# Reading a minibinder's interface with a transposase domain

The target is a transposase IS116/IS110/IS902 C-terminal domain-containing protein from Alphaproteobacteria: MRQQEKNRLADGSEGWQESIRRMIEAFDREIATCEATIRDLVRSRAELRRLEALLRSIPGIGPVAATTLLALMPELGRLSPKQIAALAGLAPFARDSGRFRGQRSILGGRKRVRDALYMGALAAIRHCPRFKTFFQTLRDAGKPFKLALVAVSRKLLVTANAVIRDQIPFHA

The starting binder has 63 residues: MEKKIFRFFKRMFKIMREMIKEAKKNGNPGDLIIVVYFFYKLRRLFKFILEDELKEEEKKDDE

A model of the two together, with the target as the first chain:
Amino acid sequence: MRQQEKNRLADGSEGWQESIRRMIEAFDREIATCEATIRDLVRSRAELRRLEALLRSIPGIGPVAATTLLALMPELGRLSPKQIAALAGLAPFARDSGRFRGQRSILGGRKRVRDALYMGALAAIRHCPRFKTFFQTLRDAGKPFKLALVAVSRKLLVTANAVIRDQIPFHA
Amino acid sequence: MEKKIFRFFKRMFKIMREMIKEAKKNGNPGDLIIVVYFFYKLRRLFKFILEDELKEEEKKDDE
């Protein structure tokens, strides 16, 4: 009995497990195709490469984080600092913007942006004195480590918003 | 339950492919990245379900 037939024979649920596995493979194929298309779009357009480079000038913002911000925060450079932070779910004392909640909340885009900025905040406090000083000030005031990093994440987003708005690279 | 869940995800997969086609026509990488992120979420859920099914099979084999 060949391996595919063995997989089909187990416990009556073998067909279900194989169907799940095939669907996972289909997801992987579509993801790979879309990611290749995204790379081609970014590489083929000097404007997008320039915007990516502007974002990458910010300590803690690498190529993946920059692409994530450009793709999932098209509002960058077009909103006030308060508005952009609220949209990403990083505003103090604010939850979500009702206007943008439906589309981006369903697809989880805001969580992916927050995750990228949090990882960027960890890198920024190690490599940029200005972000390190800001972080340390919050820690000295008694803010827990994670909450201080969330504040740095918000500052990174606000910085990214300003860099795109002004078309001027970050200056440490 | 399995049959209903699988039909739901097949329908979602179809909708997401249509969204990909529209995003490609517009040339907007943001729409594509949103769709990719949703595919990652669905893939993660399916992988979790598969892992649970495999754990149950292992327990039955040990009995």

The binder's two helices lie against a mostly helical site. There, the target's hydrophobic Trp16, Met23, Phe27, Ile31, Ile38 and Leu72 mingle with its charged Asp28, Glu30 and Glu35.

Every structure and binding change here is a computer prediction, not an observation. Each round alters the binder and is judged against the running best.

## Round 1: tyrosine in place of Ile20, lysine in place of Tyr40

What does one change in each helix do?

Prediction: The pair ranks higher and becomes the running best. Binder Tyr20 keeps isoleucine's contact with target Cys34, adds Thr33 and hydrogen-bonds to Thr37. Lys40 turns a hydrogen bond with target Glu35 into a salt bridge, though near the like-charged Arg112. Either could be responsible.

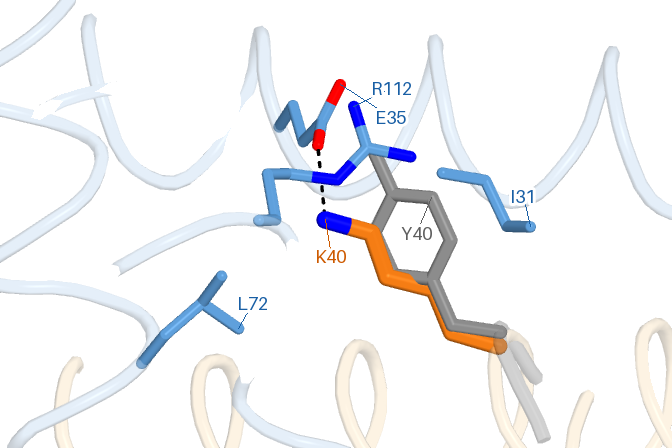
Lysine (orange) in place of Tyr40 (gray), with target Ile31, Glu35, Leu72 and Arg112 (blue). Throughout, dashed lines are the polar contacts of just the one model drawn; a bond that most other predictions lack is treated as absent in the text.

## Round 2: tyrosine in place of Phe6, leucine in place of Phe13

How do these first-helix changes fare?

Prediction: The design ranks about level, so neither stays. Tyr6 hydrogen-bonds to the backbone of target Ser19 but loses Ile20. The smaller Leu13 keeps target Phe27 while giving up Met23, Ala26 and Glu30. Gains and losses may cancel.

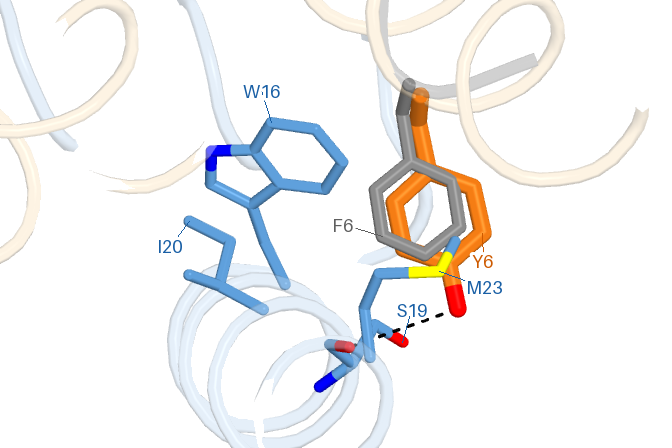
Tyrosine in place of Phe6, with target Trp16, Ser19, Ile20 and Met23.

## Round 3: tryptophan in place of Lys24, glutamate in place of Leu32

What follows from adding a ring and a charge?

Prediction: This variant scores far below the running best and is dropped. Lys24 rested on target Thr37, and Leu32 on Ile38; now the binder cannot be placed reliably. Burying a carboxylate may be costly, but so may tryptophan's bulk.

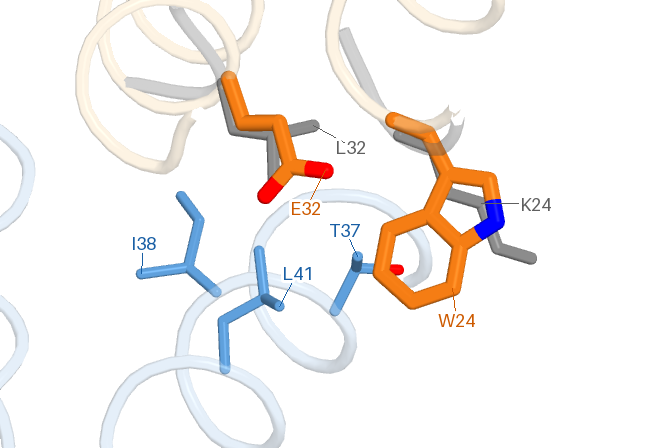
Glutamate in place of Leu32 and tryptophan in place of Lys24, on the earlier pose, with target Thr37, Ile38 and Leu41.

## Round 4: tyrosine in place of Phe6, phenylalanine in place of Val36

How does Tyr6 do with a different partner?

Prediction: Together they are predicted to strengthen binding, and both carry forward. Valine met target Cys34 and Glu35; Phe36, on the second helix, also reaches Ile31 and Val64, plausibly filling hydrophobic space. Tyr6 again loses target Ile20, and binder Lys40 loses its salt bridge. Neither change is tested alone.

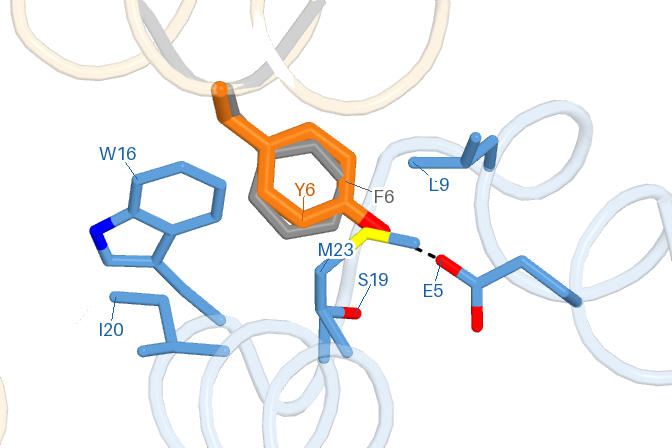
Tyrosine in place of Phe6, with target Glu5, Leu9, Trp16, Ser19, Ile20 and Met23.

## Round 5: glutamate in place of Asn26

Does a charge at the first helix's end matter?

Prediction: The rank hardly moves, and Asn26 stays. Neither side chain makes lasting contact with the target.

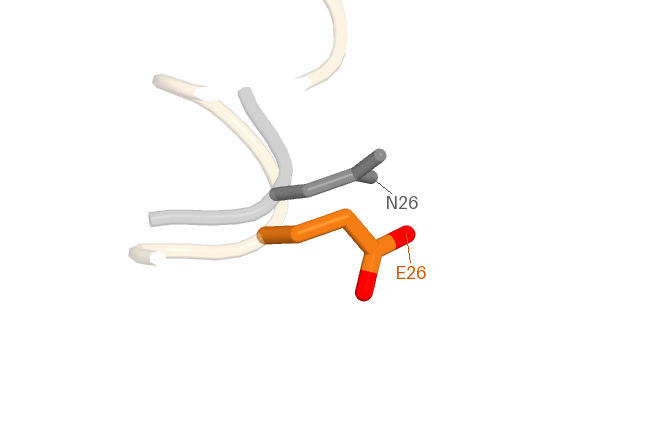
Glutamate in place of Asn26, with no target residue close enough to draw.

## Round 6: alanine in place of Glu2, tryptophan in place of Phe9

What if one first-helix residue shrinks and another grows?

Prediction: The pair ranks lower and is discarded. Ala2 settles against target Trp16, which glutamate only grazed, while Trp9 loses phenylalanine's faint touch on target Phe27. Binder Tyr20 and Phe39 also shed contacts, but the cause of the decline is unclear.

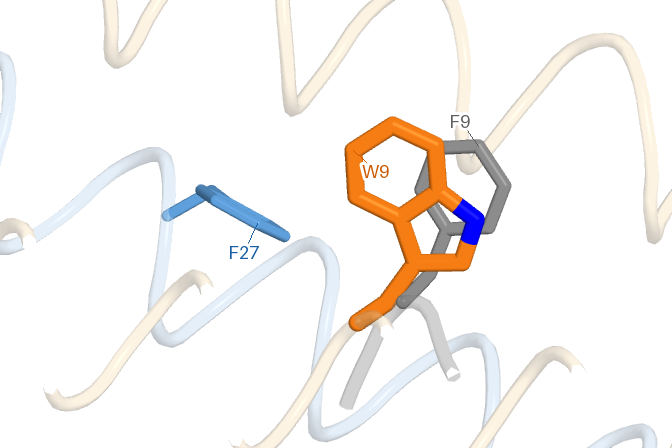
Tryptophan in place of Phe9, with target Phe27.

## Round 7: leucine in place of Pro29

What happens at the start of the second helix?

Prediction: Leucine is predicted to boost binding and joins the running best. Proline touched only target Leu41; leucine also reaches Val42, Thr67 and Ala71. Its longer side chain apparently suits this largely hydrophobic pocket. Binder Tyr37 also gains a hydrogen bond to target Thr68.

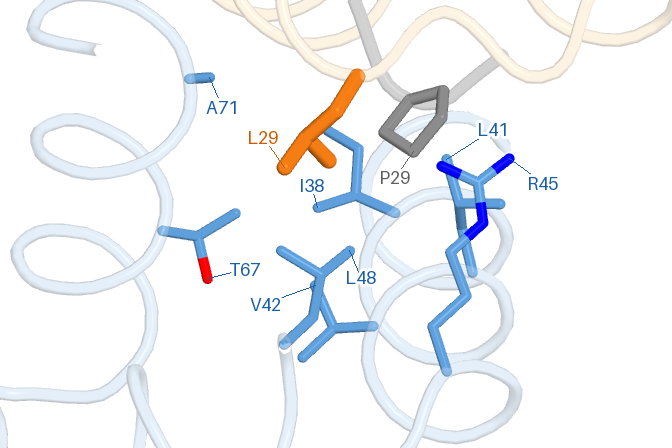
Leucine in place of Pro29, with target Ile38, Leu41, Val42, Arg45, Leu48, Thr67 and Ala71.

## Round 8: isoleucine in place of Glu2, arginine in place of Ile5, glutamate in place of Gly30

How do three changes across both helices combine?

Prediction: The trio is superior by the score, and all are kept. Binder Glu30 lies against target Leu72, which glycine only brushed, and may steady its helix too. Ile2 meets target Trp16, as glutamate did, while position 5 stays clear of the target. The credit cannot be divided.

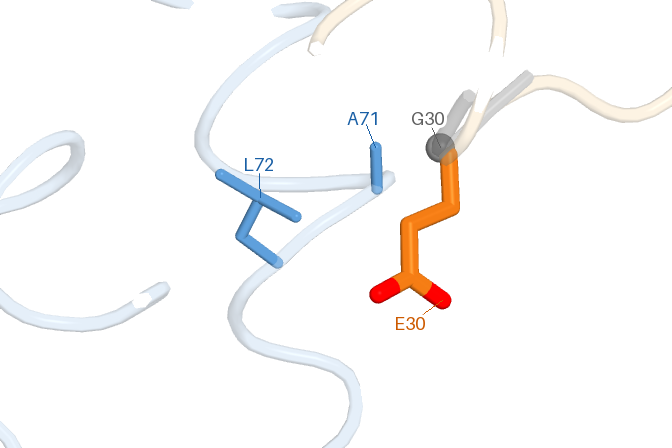
Glutamate in place of Gly30, with target Ala71 and Leu72.

## Round 9: valine in place of Leu29

What does a shorter branched side chain do here?

Prediction: Valine ranks far lower, so leucine remains. In the running best, Leu29 touches target Leu41, Leu48 and Ala71; valine, like proline, reaches only Leu41. Hydrophobicity without reach seems insufficient.

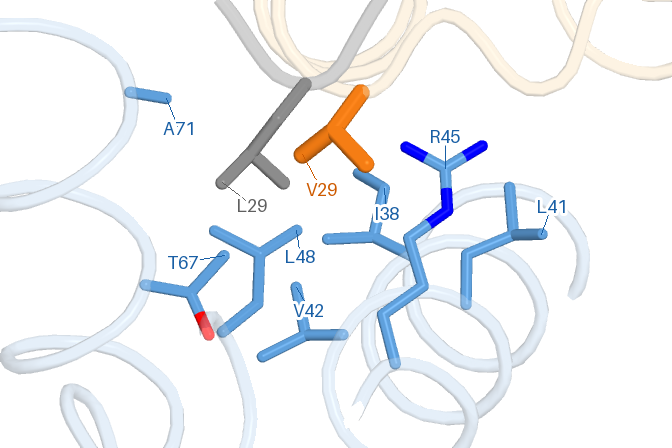
Valine in place of Leu29, with target Ile38, Leu41, Val42, Arg45, Leu48, Thr67 and Ala71.

## Round 10: valine in place of Ile33, aspartate in place of Glu53

What comes of trimming these second-helix residues?

Prediction: Predicted binding is essentially unchanged, and the running best stands. Val33 lets go of target Thr67 and Thr68 but keeps the nonpolar Ile38, Ala71 and Leu72, which may suffice. Neither acid at 53 engages the target steadily.

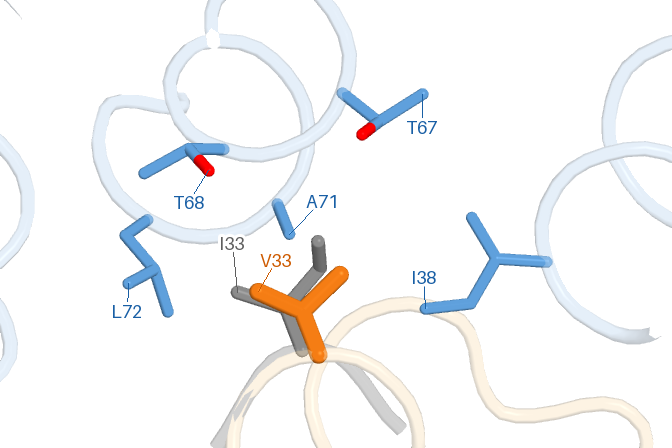
Valine in place of Ile33, with target Ile38, Thr67, Thr68, Ala71 and Leu72.

## Round 11: tyrosine in place of Phe9, lysine in place of Leu29, tyrosine in place of Glu58

Where do these widely spaced changes lead?

Prediction: The design is far inferior by the score and is set aside. No dependable binding arrangement emerges. Phe9 had grazed target Met23, and Glu58 had hydrogen-bonded to target Ser13. A charge in Leu29's hydrophobic pocket is a likely culprit, though not an isolated one.

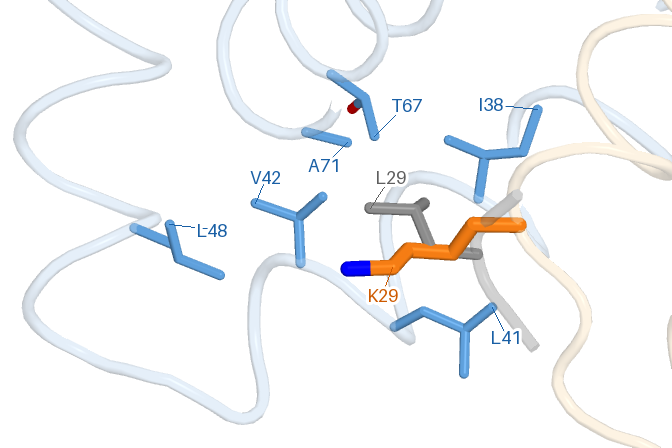
Lysine in place of Leu29, with target Ile38, Leu41, Val42, Leu48, Thr67 and Ala71.

## Round 12: tyrosine in place of Ile33

How does a ring fare at this position?

Prediction: Tyrosine is predicted to weaken binding, so isoleucine stays. Both touch the same target residues, but binder Tyr37 no longer nestles against target Thr68. The larger ring may crowd its neighbors.

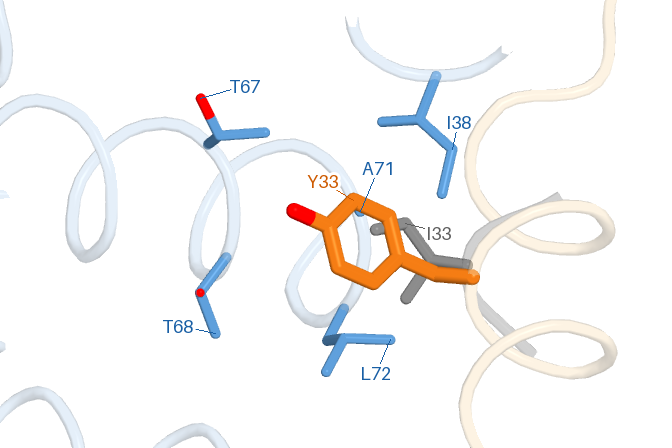
Tyrosine in place of Ile33, with target Ile38, Thr67, Thr68, Ala71 and Leu72.

## Round 13: valine in place of Phe13, asparagine in place of Tyr20, tyrosine in place of Ile33

What if Tyr33 accompanies two smaller first-helix residues?

Prediction: The combination scores below the running best and is not kept. Val13 retains only target Phe27, and Asn20 loses the hydrogen bond to target Thr37. Tyr33 leaves target Ile38 and Thr67 and hydrogen-bonds to Thr68, while binder Tyr37 loses that bond. Since Tyr33 ranks lower alone, the others' share is uncertain.

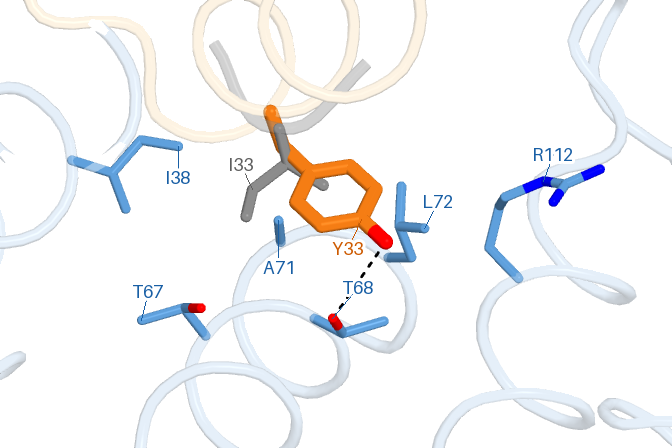
Tyrosine in place of Ile33, with target Ile38, Thr67, Thr68, Ala71, Leu72 and Arg112.

## Round 14: glutamine in place of Leu32, lysine in place of Ile33

How do polar side chains do at these adjacent positions?

Prediction: They are predicted to diminish binding greatly, and both are dropped. The complex can no longer be modelled with confidence. Leu32 and Ile33 both covered target Ile38, whose hydrocarbon probably offers little to an amide or a charge.

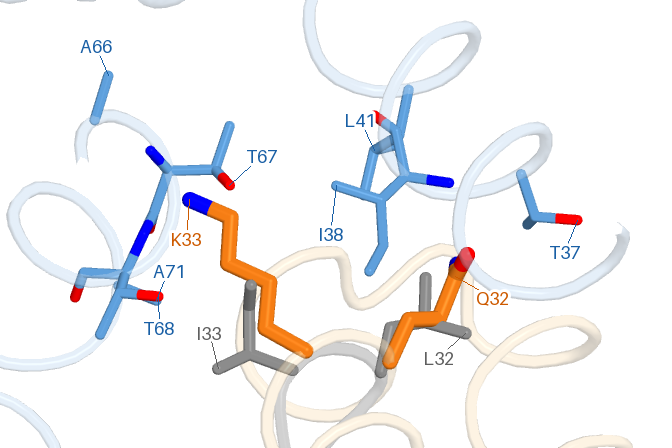
Glutamine in place of Leu32 and lysine in place of Ile33, on the earlier pose, with target Thr37, Ile38, Leu41, Ala66, Thr67, Thr68 and Ala71.

## Round 15: arginine in place of Asp62

Does reversing a charge near the C-terminus register?

Prediction: The two designs rank much alike, and Asp62 remains. Neither residue has a stable partner on the target.

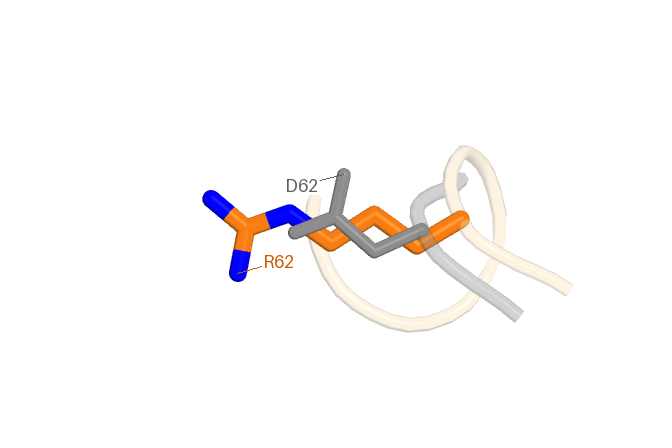
Arginine in place of Asp62, with no target residue close enough to draw.

## Round 16: alanine in place of Ile2, leucine in place of Phe46

What is the effect of smaller hydrophobic residues in both helices?

Prediction: The pair scores about even with the running best, which stands. Ala2 still meets target Trp16, and Leu46 keeps phenylalanine's contacts with target Ile20, Met23, Ile24 and Phe27. A ring seems optional there.

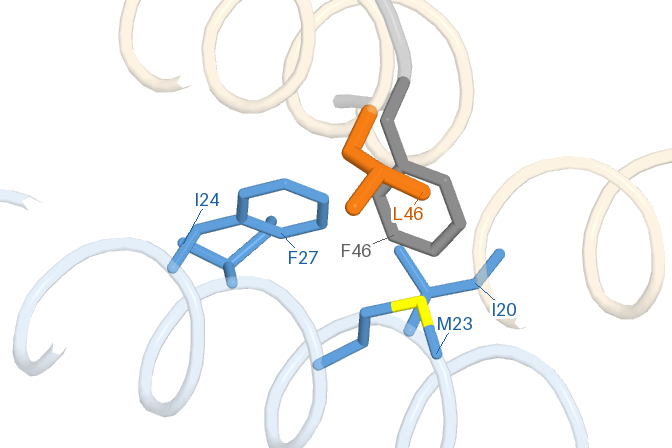
Leucine in place of Phe46, with target Ile20, Met23, Ile24 and Phe27.

## Round 17: aspartate in place of Glu30, tyrosine in place of Phe38

How do these conservative second-helix changes fare?

Prediction: They rank lower, and neither is kept. Binder Asp30 trades target Leu72 for Ala71 and a salt bridge with Arg104; binder position 38 stays off the target. Aspartate's poorer helix-forming tendency may contribute, but the contacts leave the cause unsettled.

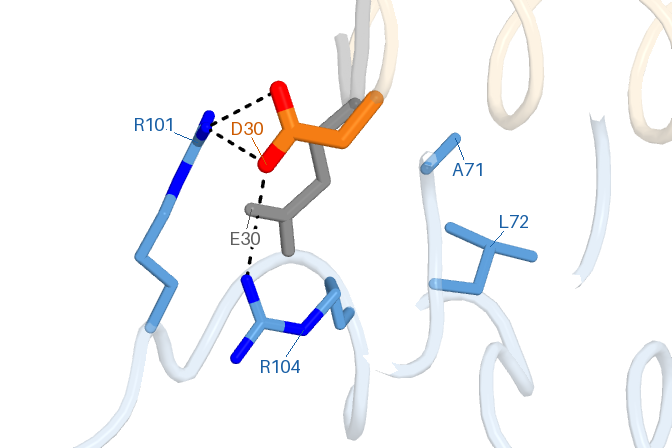
Aspartate in place of Glu30, with target Ala71, Leu72, Arg101 and Arg104.

## What the predictions favor

The overall best comes from round 8 and includes the changes from rounds 1, 4 and 7. It ranks far higher than the start, with a confidently modelled interface.

Its sequence is: MIKKRYRFFKRMFKIMREMYKEAKKNGNLEDLIIVFYFFKKLRRLFKFILEDELKEEEKKDDE

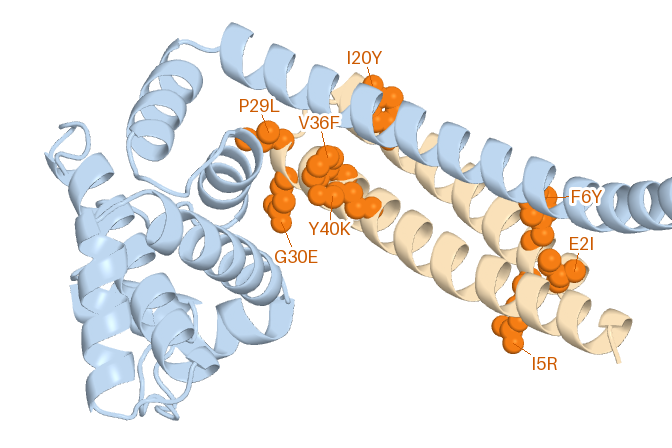
The final complex, target pale blue and binder pale orange, with side chains that differ from the start as orange spheres.

The predictions favor a hydrophobic face on the second helix. The clearest preference is leucine at binder position 29, long enough to reach target Leu41, Leu48 and Ala71. Position 33 suits a compact aliphatic residue such as isoleucine, with Leu32 beside it covering target Ile38. Phe36 reaches target Val64, while position 46 appears to accept phenylalanine or leucine against target Phe27.

On the first helix, Tyr6 and Phe13 cover target Met23, and Tyr20 hydrogen-bonds to target Thr37. Binder Tyr37 bonds to target Thr68, and binder Arg17 and Arg43 pair with target Glu30 and Asp28, though those three binder residues are never varied.

The predictions argue against valine at 29 and tyrosine at 33 and, less directly, against charged or strongly polar residues at 29, 32 and 33. Charge changes at 26 and 62, away from the target, make little predicted difference, and a new salt bridge does not guarantee a higher rank.